A binder for this site on a DUF3630 domain-containing protein from Bacteroidota faced a mixed chemical problem: an exposed phenylalanine on a loop, a strand with backbone groups free to hydrogen-bond, and charges of both signs around them.

Target sequence: MCYELKTQYGGTEAVIDDNCGVNKFYAIAKTLADDLQVTFLNQVDESQDLDWDFMYKQQFLTLHFNTFNGVSIVPRPLKKKNKEIAVVRELAHFLEKRIY

Starting minibinder, 87 residues: GVVVRVSESEGKELLRAARRRLHVAQKKVENGEKPPPPRLKLTITVEDGKIYAEIRPLTPAELAKGKFYYDRPRDGDKRTYTVVFPQ

Co-folded model of the target and the binder:
């Protein structure tokens, strides 16, 4: 189940699943790569935190996993950009419709 | 508020419940509705494999700001998760 949260600094994080294991992260990553042609740039794997960066529709985003957050899509903070929220919502909607 | 050590499953459940309440409130604001005001702050701290939870009322300064938000750990910080949400 997907929902959005605003951070203290006004950014929007899309929570794709807040109660899942790492296998769902990998499934979502594969869906983004296969269906939306996403290429993951900086793949940071630290213990039980995964942060895989990607570009989609000119927005720099991170696919994030850890045991407390589940899987989410987070805009990379260069500056708050209004266009990023529309792209994040599009990705959340796309991922929500799919079975993993 | 009192800081209590919790299990991993308890900490995740507390965080999930608070984040869900936050989302509902933020959605009401987005839709032009009046949400209940922010009243509580949940803090989950993960340190050396141990999980600590605190739920407390907002301070007067925090109430005056009237903000709903979620923050997760940042670089160089403790592994701290914060949710400011309605009762």
């Amino acid at each position: 189940m997907c929902y959005e949260l605003k951070t203290q600094y006004g950014g929007t994080e899309a929570v794709i699943d807040d109660n899942c294991g790492v296998n769902k992260f990998y499934a979502i990553a594969k869906t983004l790569a296969d269906d939306l042609q996403v290429t993951f740039l900086n793949q940071v794997d630290e213990s039980q935190d995964l942060d895989w960066d990607f570009m989609y529709k000119q927005q720099f985003l991170t696919l994030h996993f850890n045991t407390f957050n589940g899987v989410s899509i987070v805009p990379r903070p260069l500056k708050k950009k209004n266009k990023e929220i529309a792209v994040v919502r599009e990705l959340a909607h796309f991922l929500e419709k799919r079975i993993y | 508020g009192v800081v209590v050590r919790v299990s991993e499953s308890e900490g995740k459940e507390l965080l999930r419940a608070a984040r869900r309440r936050l989302h509902v409130a933020q959605k009401k604001v987005e839709n032009g509705e009046k949400p209940p005001p922010p009243r509580l702050k949940l803090t989950i701290t993960v340190e050396d494999g141990k999980i600590y939870a605190e739920i407390r009322p907002l301070t007067p300064a925090e109430l005056a700001k009237g903000k709903f938000y979620y923050d997760r750990p940042r670089d160089g910080d403790k592994r701290t998760y914060t949710v400011v949400f309605p009762q």

The binder laid its first helix across the target's Tyr3, Leu5 and Phe68. Its sheet also met Phe68, and its third strand paired with the backbone of the target's Lys6. All structures and effects described here came from computation, not from experiment. Each variant was built on the best design so far, the incumbent, and compared with it.

The first variant combined S9D in the helix with I51V in the second strand, and the predicted effect was positive. Position 9 had no lasting contact with the target in either form. Val51, a carbon smaller than isoleucine, still lay against the target's Phe68, which the binder's Glu8 now touched too. The ring may have settled better, but neither mutation was tested alone. Both were carried forward.

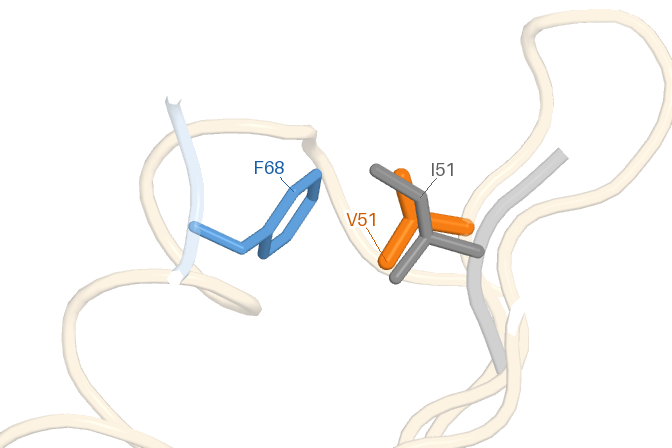
I51V beside the target's Phe68, with the old side chain in gray, the new one in orange and target residues in blue. Here and below, any dashes link polar atoms that lie close in one sampled model; some don't hold up in repeat predictions, and the text doesn't count them.

R16Q and E30R, both in the helix, brought a large predicted loss. Arg16 had made a salt bridge with the target's Asp18 and hydrogen bonds to Asp18 and Asn19; glutamine bonded instead to the target's Tyr3 and Phe68 backbone. Reversing the charge at 30 exchanged attraction to the target's Arg89 and repulsion from Glu4 for the opposite arrangement. The binder's Arg19 also let go of the target's Asn69, so several causes were plausible.

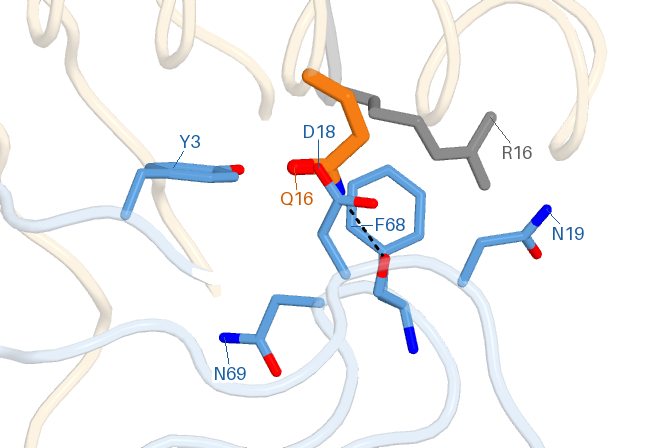
R16Q among the target's Tyr3, Asp18, Asn19 and Phe68.

With R16K and, in the fourth strand, R79L, the design came out behind in the prediction. Lysine kept the charge but merely rested against the target's Asp18, without the hydrogen bonds of arginine's broad guanidinium group. Leu79 gave up a salt bridge to the target's Asp49, although the binder's Arg74 took over that partner.

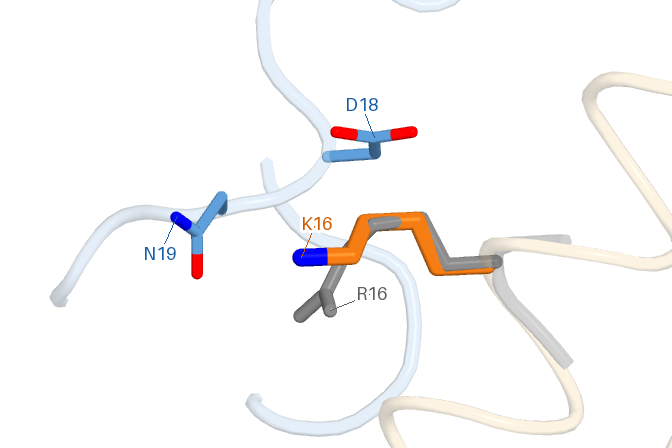
R16K next to the target's Asp18 and Asn19.

Q26W in the helix and Y70E in the third strand left the prediction essentially unchanged, and the incumbent stayed. Trp26 traded a hydrogen bond to the target's Lys6 backbone for one to Glu4. Glu70 preserved the main-chain pairing with Lys6, but lost bonds to the target's Gln8 and Asn69 and approached its like-charged Glu13. A new salt bridge from the binder's Arg74 to the target's Asp51 may have offset some of this.

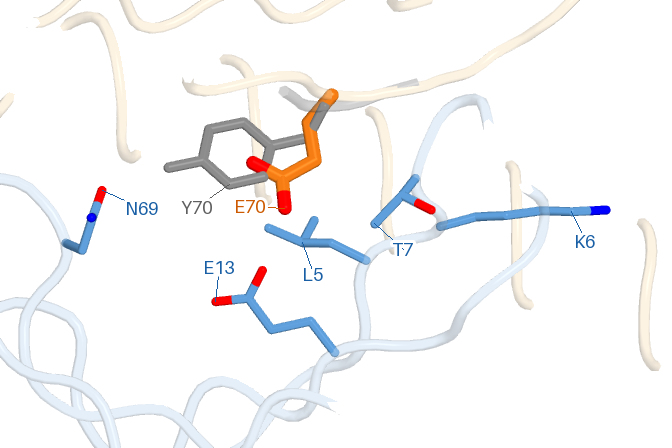
Y70E with the target's Leu5, Lys6, Glu13 and Asn69.

E13A in the helix, together with Y81F in the fourth strand, gave a predicted gain. The binder's position 13 made no persistent contact before or after. Removing the hydroxyl at 81 replaced a hydrogen bond to the target's Asn66 with simple packing, while the ring stayed against Phe68 and Asn69. A partly buried hydroxyl may not have repaid the cost of shedding its water, though alanine could also have helped by favoring the helix. The new incumbent kept both.

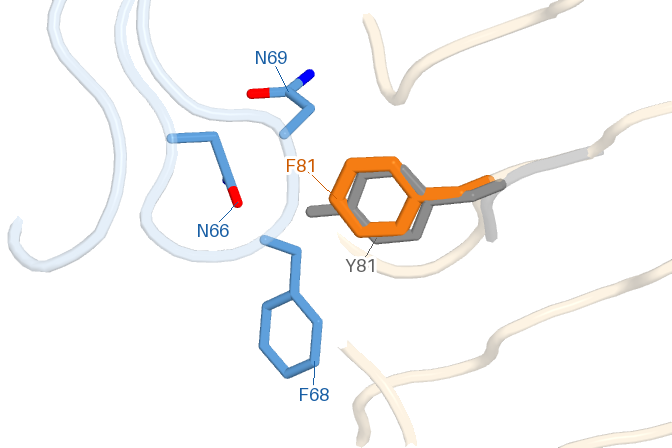
Y81F against the target's Asn66, Phe68 and Asn69.

The variant carrying Q26E and V51S was less likely to bind, by the model. Glu26 reproduced glutamine's contacts with the target's Leu5 and Lys6, including the backbone hydrogen bond. Ser51, small and polar, hardly reached the target's Phe68. Thinner hydrophobic cover on that ring seemed the likelier cause, although the added charge could not be excluded.

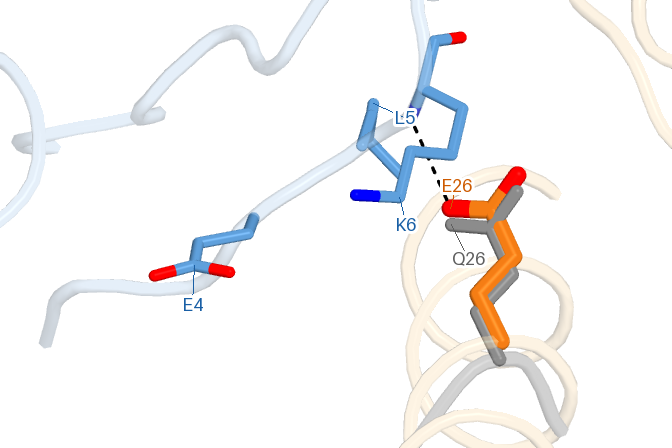
Q26E alongside the target's Glu4, Leu5 and Lys6.

Pairing K12L in the helix with the reversion F81Y had a strongly negative predicted effect. Lys12 had stretched along the target's Thr67 and Phe68, whereas the shorter, branched leucine met only Phe68. Tyr81 recovered its hydrogen bond to the target's Asn66 without rescuing the design. This fitted a preference for phenylalanine at 81, but its share of the loss was unknown.

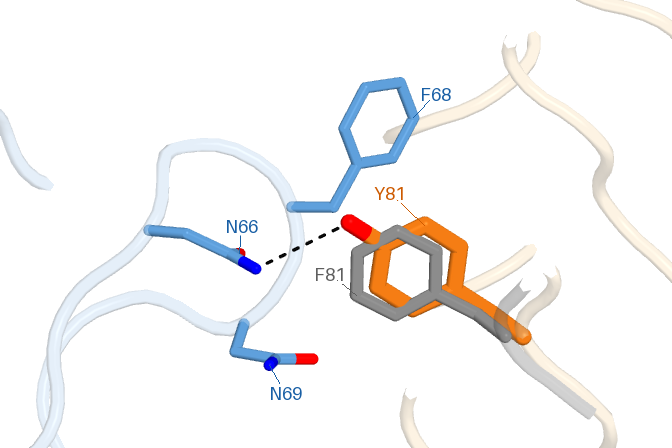
F81Y near the target's Asn66, Phe68 and Asn69.

The helix mutations G11A and R19V fell far behind the incumbent in the prediction. Ala11 gained contact with the target's Phe68, while the binder's Ile44 lost it. Arg19 had lain across the target's Leu5 and hydrogen-bonded to the Asn69 backbone. Valine touched Tyr3 and Leu5 but had neither the reach nor the donor groups for that bond, which probably contributed.

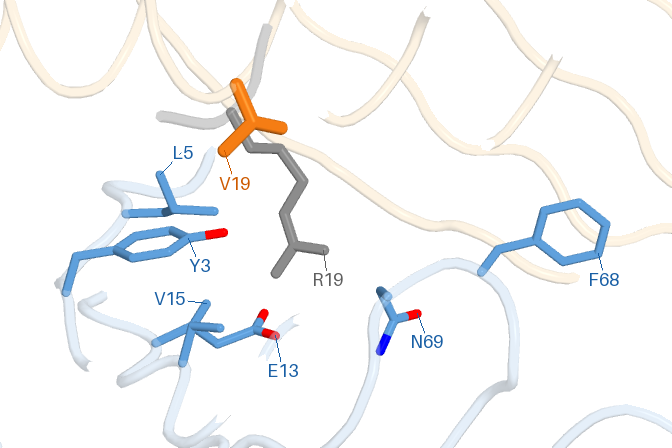
R19V amid the target's Tyr3, Leu5, Phe68 and Asn69.

R19I with F81T produced a large predicted loss. Like valine, isoleucine settled on the target's Tyr3 and Leu5 and abandoned Asn69. Thr81 lost the aromatic ring's contacts with the target's Asn66 and Phe68 and only grazed Asn69. The binder's Arg20 also parted from the target's Tyr3 and Asp18. Both branched replacements at 19 pointed to a need for arginine's length and polar tip, though each came with a second mutation.

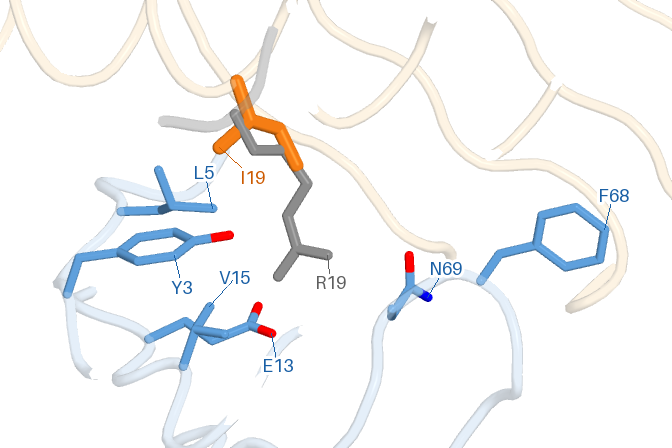
R19I with the target's Tyr3, Leu5, Phe68 and Asn69 around it.

L22A, a single mutation in the helix, came out ahead in the prediction. Leucine had pressed against the target's Leu5, which alanine scarcely brushed. The binder's Gln26 lost its hydrogen bond to the target's Lys6 backbone, while Glu30 gained a salt bridge with that lysine. Less bulk may have let the helix seat differently, but the contacts alone did not clearly explain the gain. Ala22 joined the incumbent.

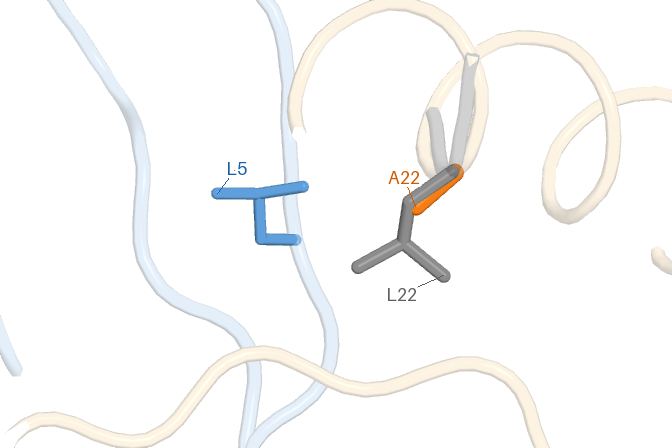
L22A opposite the target's Leu5.

Q26M and the loop mutation R72L made the design much less likely to bind, by the model. Met26 spread over the target's Glu4, Leu5 and Lys6. Arg72 had formed a salt bridge with the target's Asp51 and leaned on His64; leucine lost both and met Gln8 instead. The bridge from the binder's Glu30 to Lys6 disappeared too, as did the bond from its Tyr70 to the target's Asn69. Extra nonpolar contact apparently could not replace these polar links.

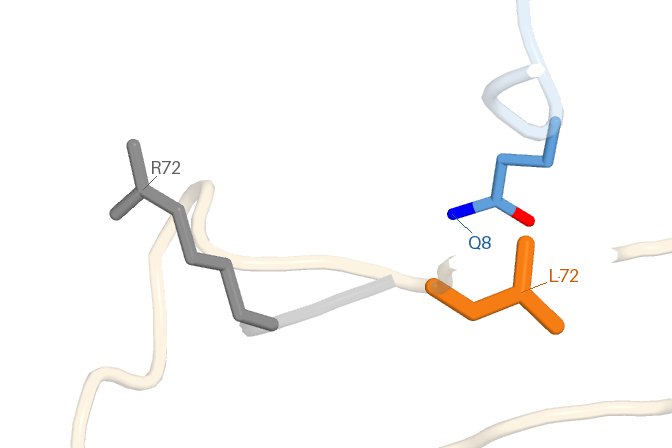
R72L near the target's Gln8, with the old binder superimposed on the new pose.

For K12H with R74H, the predicted effect was strongly negative. His12 kept contact with the target's Thr67 and Phe68 and even added a bond to the Thr67 backbone, while loop position 74 had no stable partner either way. The cost may have been indirect: the binder's Arg19 rearranged its hydrogen bonds, its Tyr70 lost the bond to the target's Asn69, and its Glu8 left Phe68.

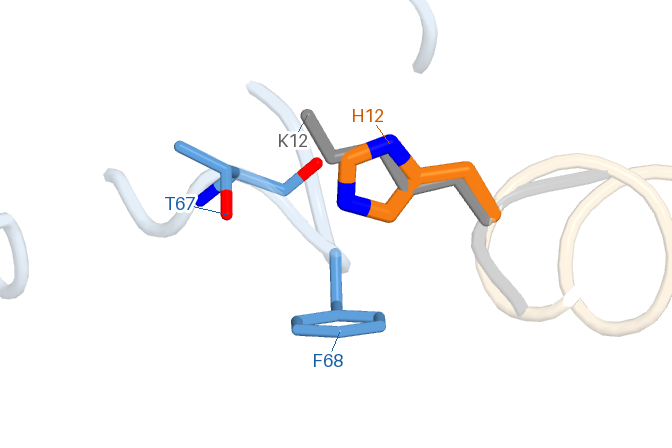
K12H beside the target's Thr67 and Phe68.

F81H, made alone, gave a predicted loss. Histidine stayed on the target's Phe68 and hydrogen-bonded to Asn69, but no longer lay against Asn66. Here the effect belonged to position 81 itself. Taken with the tyrosine and threonine variants, it suggested that a full nonpolar ring suited this spot better than a hydrogen-bonding group.

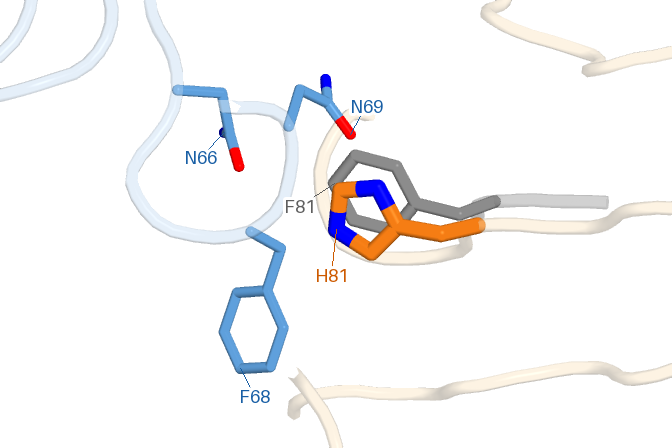
F81H among the target's Asn66, Phe68 and Asn69.

I44M, in the first strand, came out about level in the prediction and was not kept. Methionine touched the target's Phe68 as isoleucine had, with minor contact changes elsewhere. This side of the pocket seemed to tolerate either hydrophobic shape.

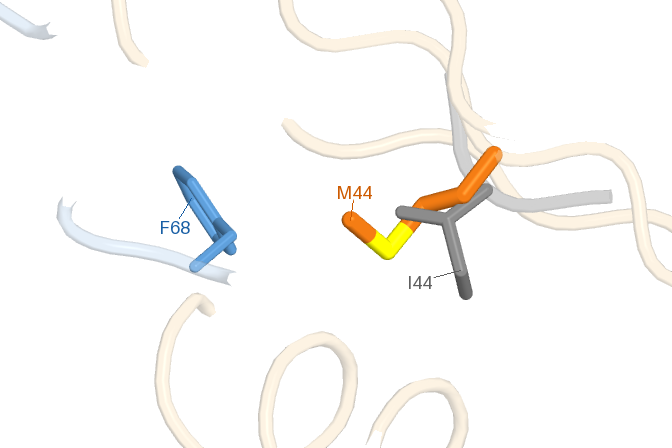
I44M against the target's Phe68.

H23I and K27Y, a helical turn apart, put the design far behind in the prediction. His23 had rested on the target's Tyr3 and Glu4 and hydrogen-bonded to the Glu4 backbone; isoleucine offered only packing, against Tyr3 and Leu5. Tyr27 lost lysine's salt bridge to Glu4 and found no regular partner. Losing these links to Glu4 probably outweighed any relief from removing a positive charge near the target's Arg89.

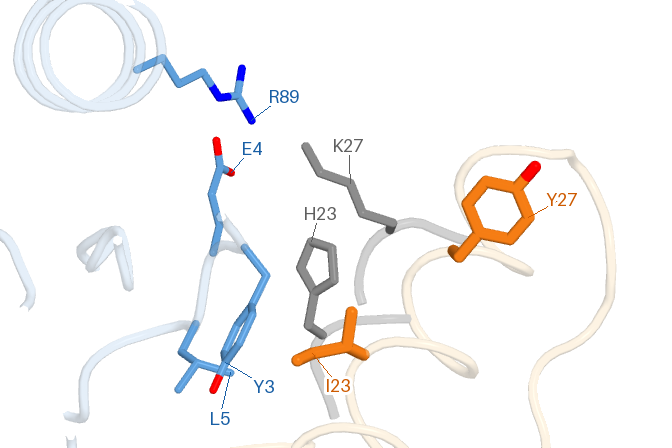
H23I and K27Y with the target's Tyr3, Glu4, Leu5 and Arg89.

K12T with R16Y led to a large predicted loss. In the incumbent, Lys12 had covered the target's Thr67 and Phe68, and Arg16 its Asp18 and Asn19. The variant could not be placed reliably on the target, so there were no new contacts to interpret.

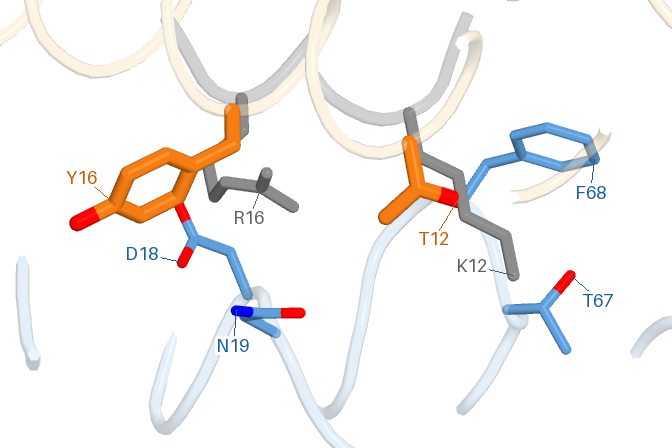
R16Y and K12T with the target's Asp18, Asn19, Thr67 and Phe68.

The best design overall was the incumbent established by L22A, carrying S9D, E13A, L22A, I51V and Y81F. It came out far ahead of the start in the prediction, with a confidently modelled interface.

Final sequence: GVVVRVSEDEGKALLRAARRRAHVAQKKVENGEKPPPPRLKLTITVEDGKVYAEIRPLTPAELAKGKFYYDRPRDGDKRTFTVVFPQ

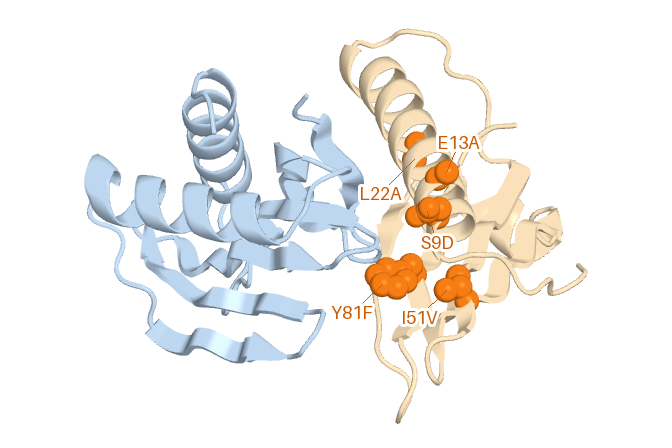
The whole final complex, with the target in pale blue, the binder in pale orange and side chains that differ from the start as orange spheres.

Taken together, the predictions favored a hydrophobic enclosure for the target's Phe68, built from the binder's Leu15, Ile44, Val46, Val51 and Phe81 and edged by Glu8 and Lys12. Position 44 accepted methionine, while 81 did best as a nonpolar aromatic ring. Along the target's strand, they favored a small residue at binder position 22, opposite Leu5, with backbone pairing to Lys6 retained at 70, where glutamate appeared tolerated.

Around that core, the favored binder kept polar side chains with specific partners: Arg19 for the target's Asn69 backbone, His23 and Lys27 for Glu4, Arg16 for Asp18 and Asn19, Glu30 for Lys6 and Arg89, and Arg72 for Asp51 and His64. These assignments, like that of Lys12, rested on paired mutations and were less certain than those at 22 and 81. The predictions argued against replacing such residues with branched hydrophobic ones, and against putting polar groups at 51 or 81, even where a new hydrogen bond appeared.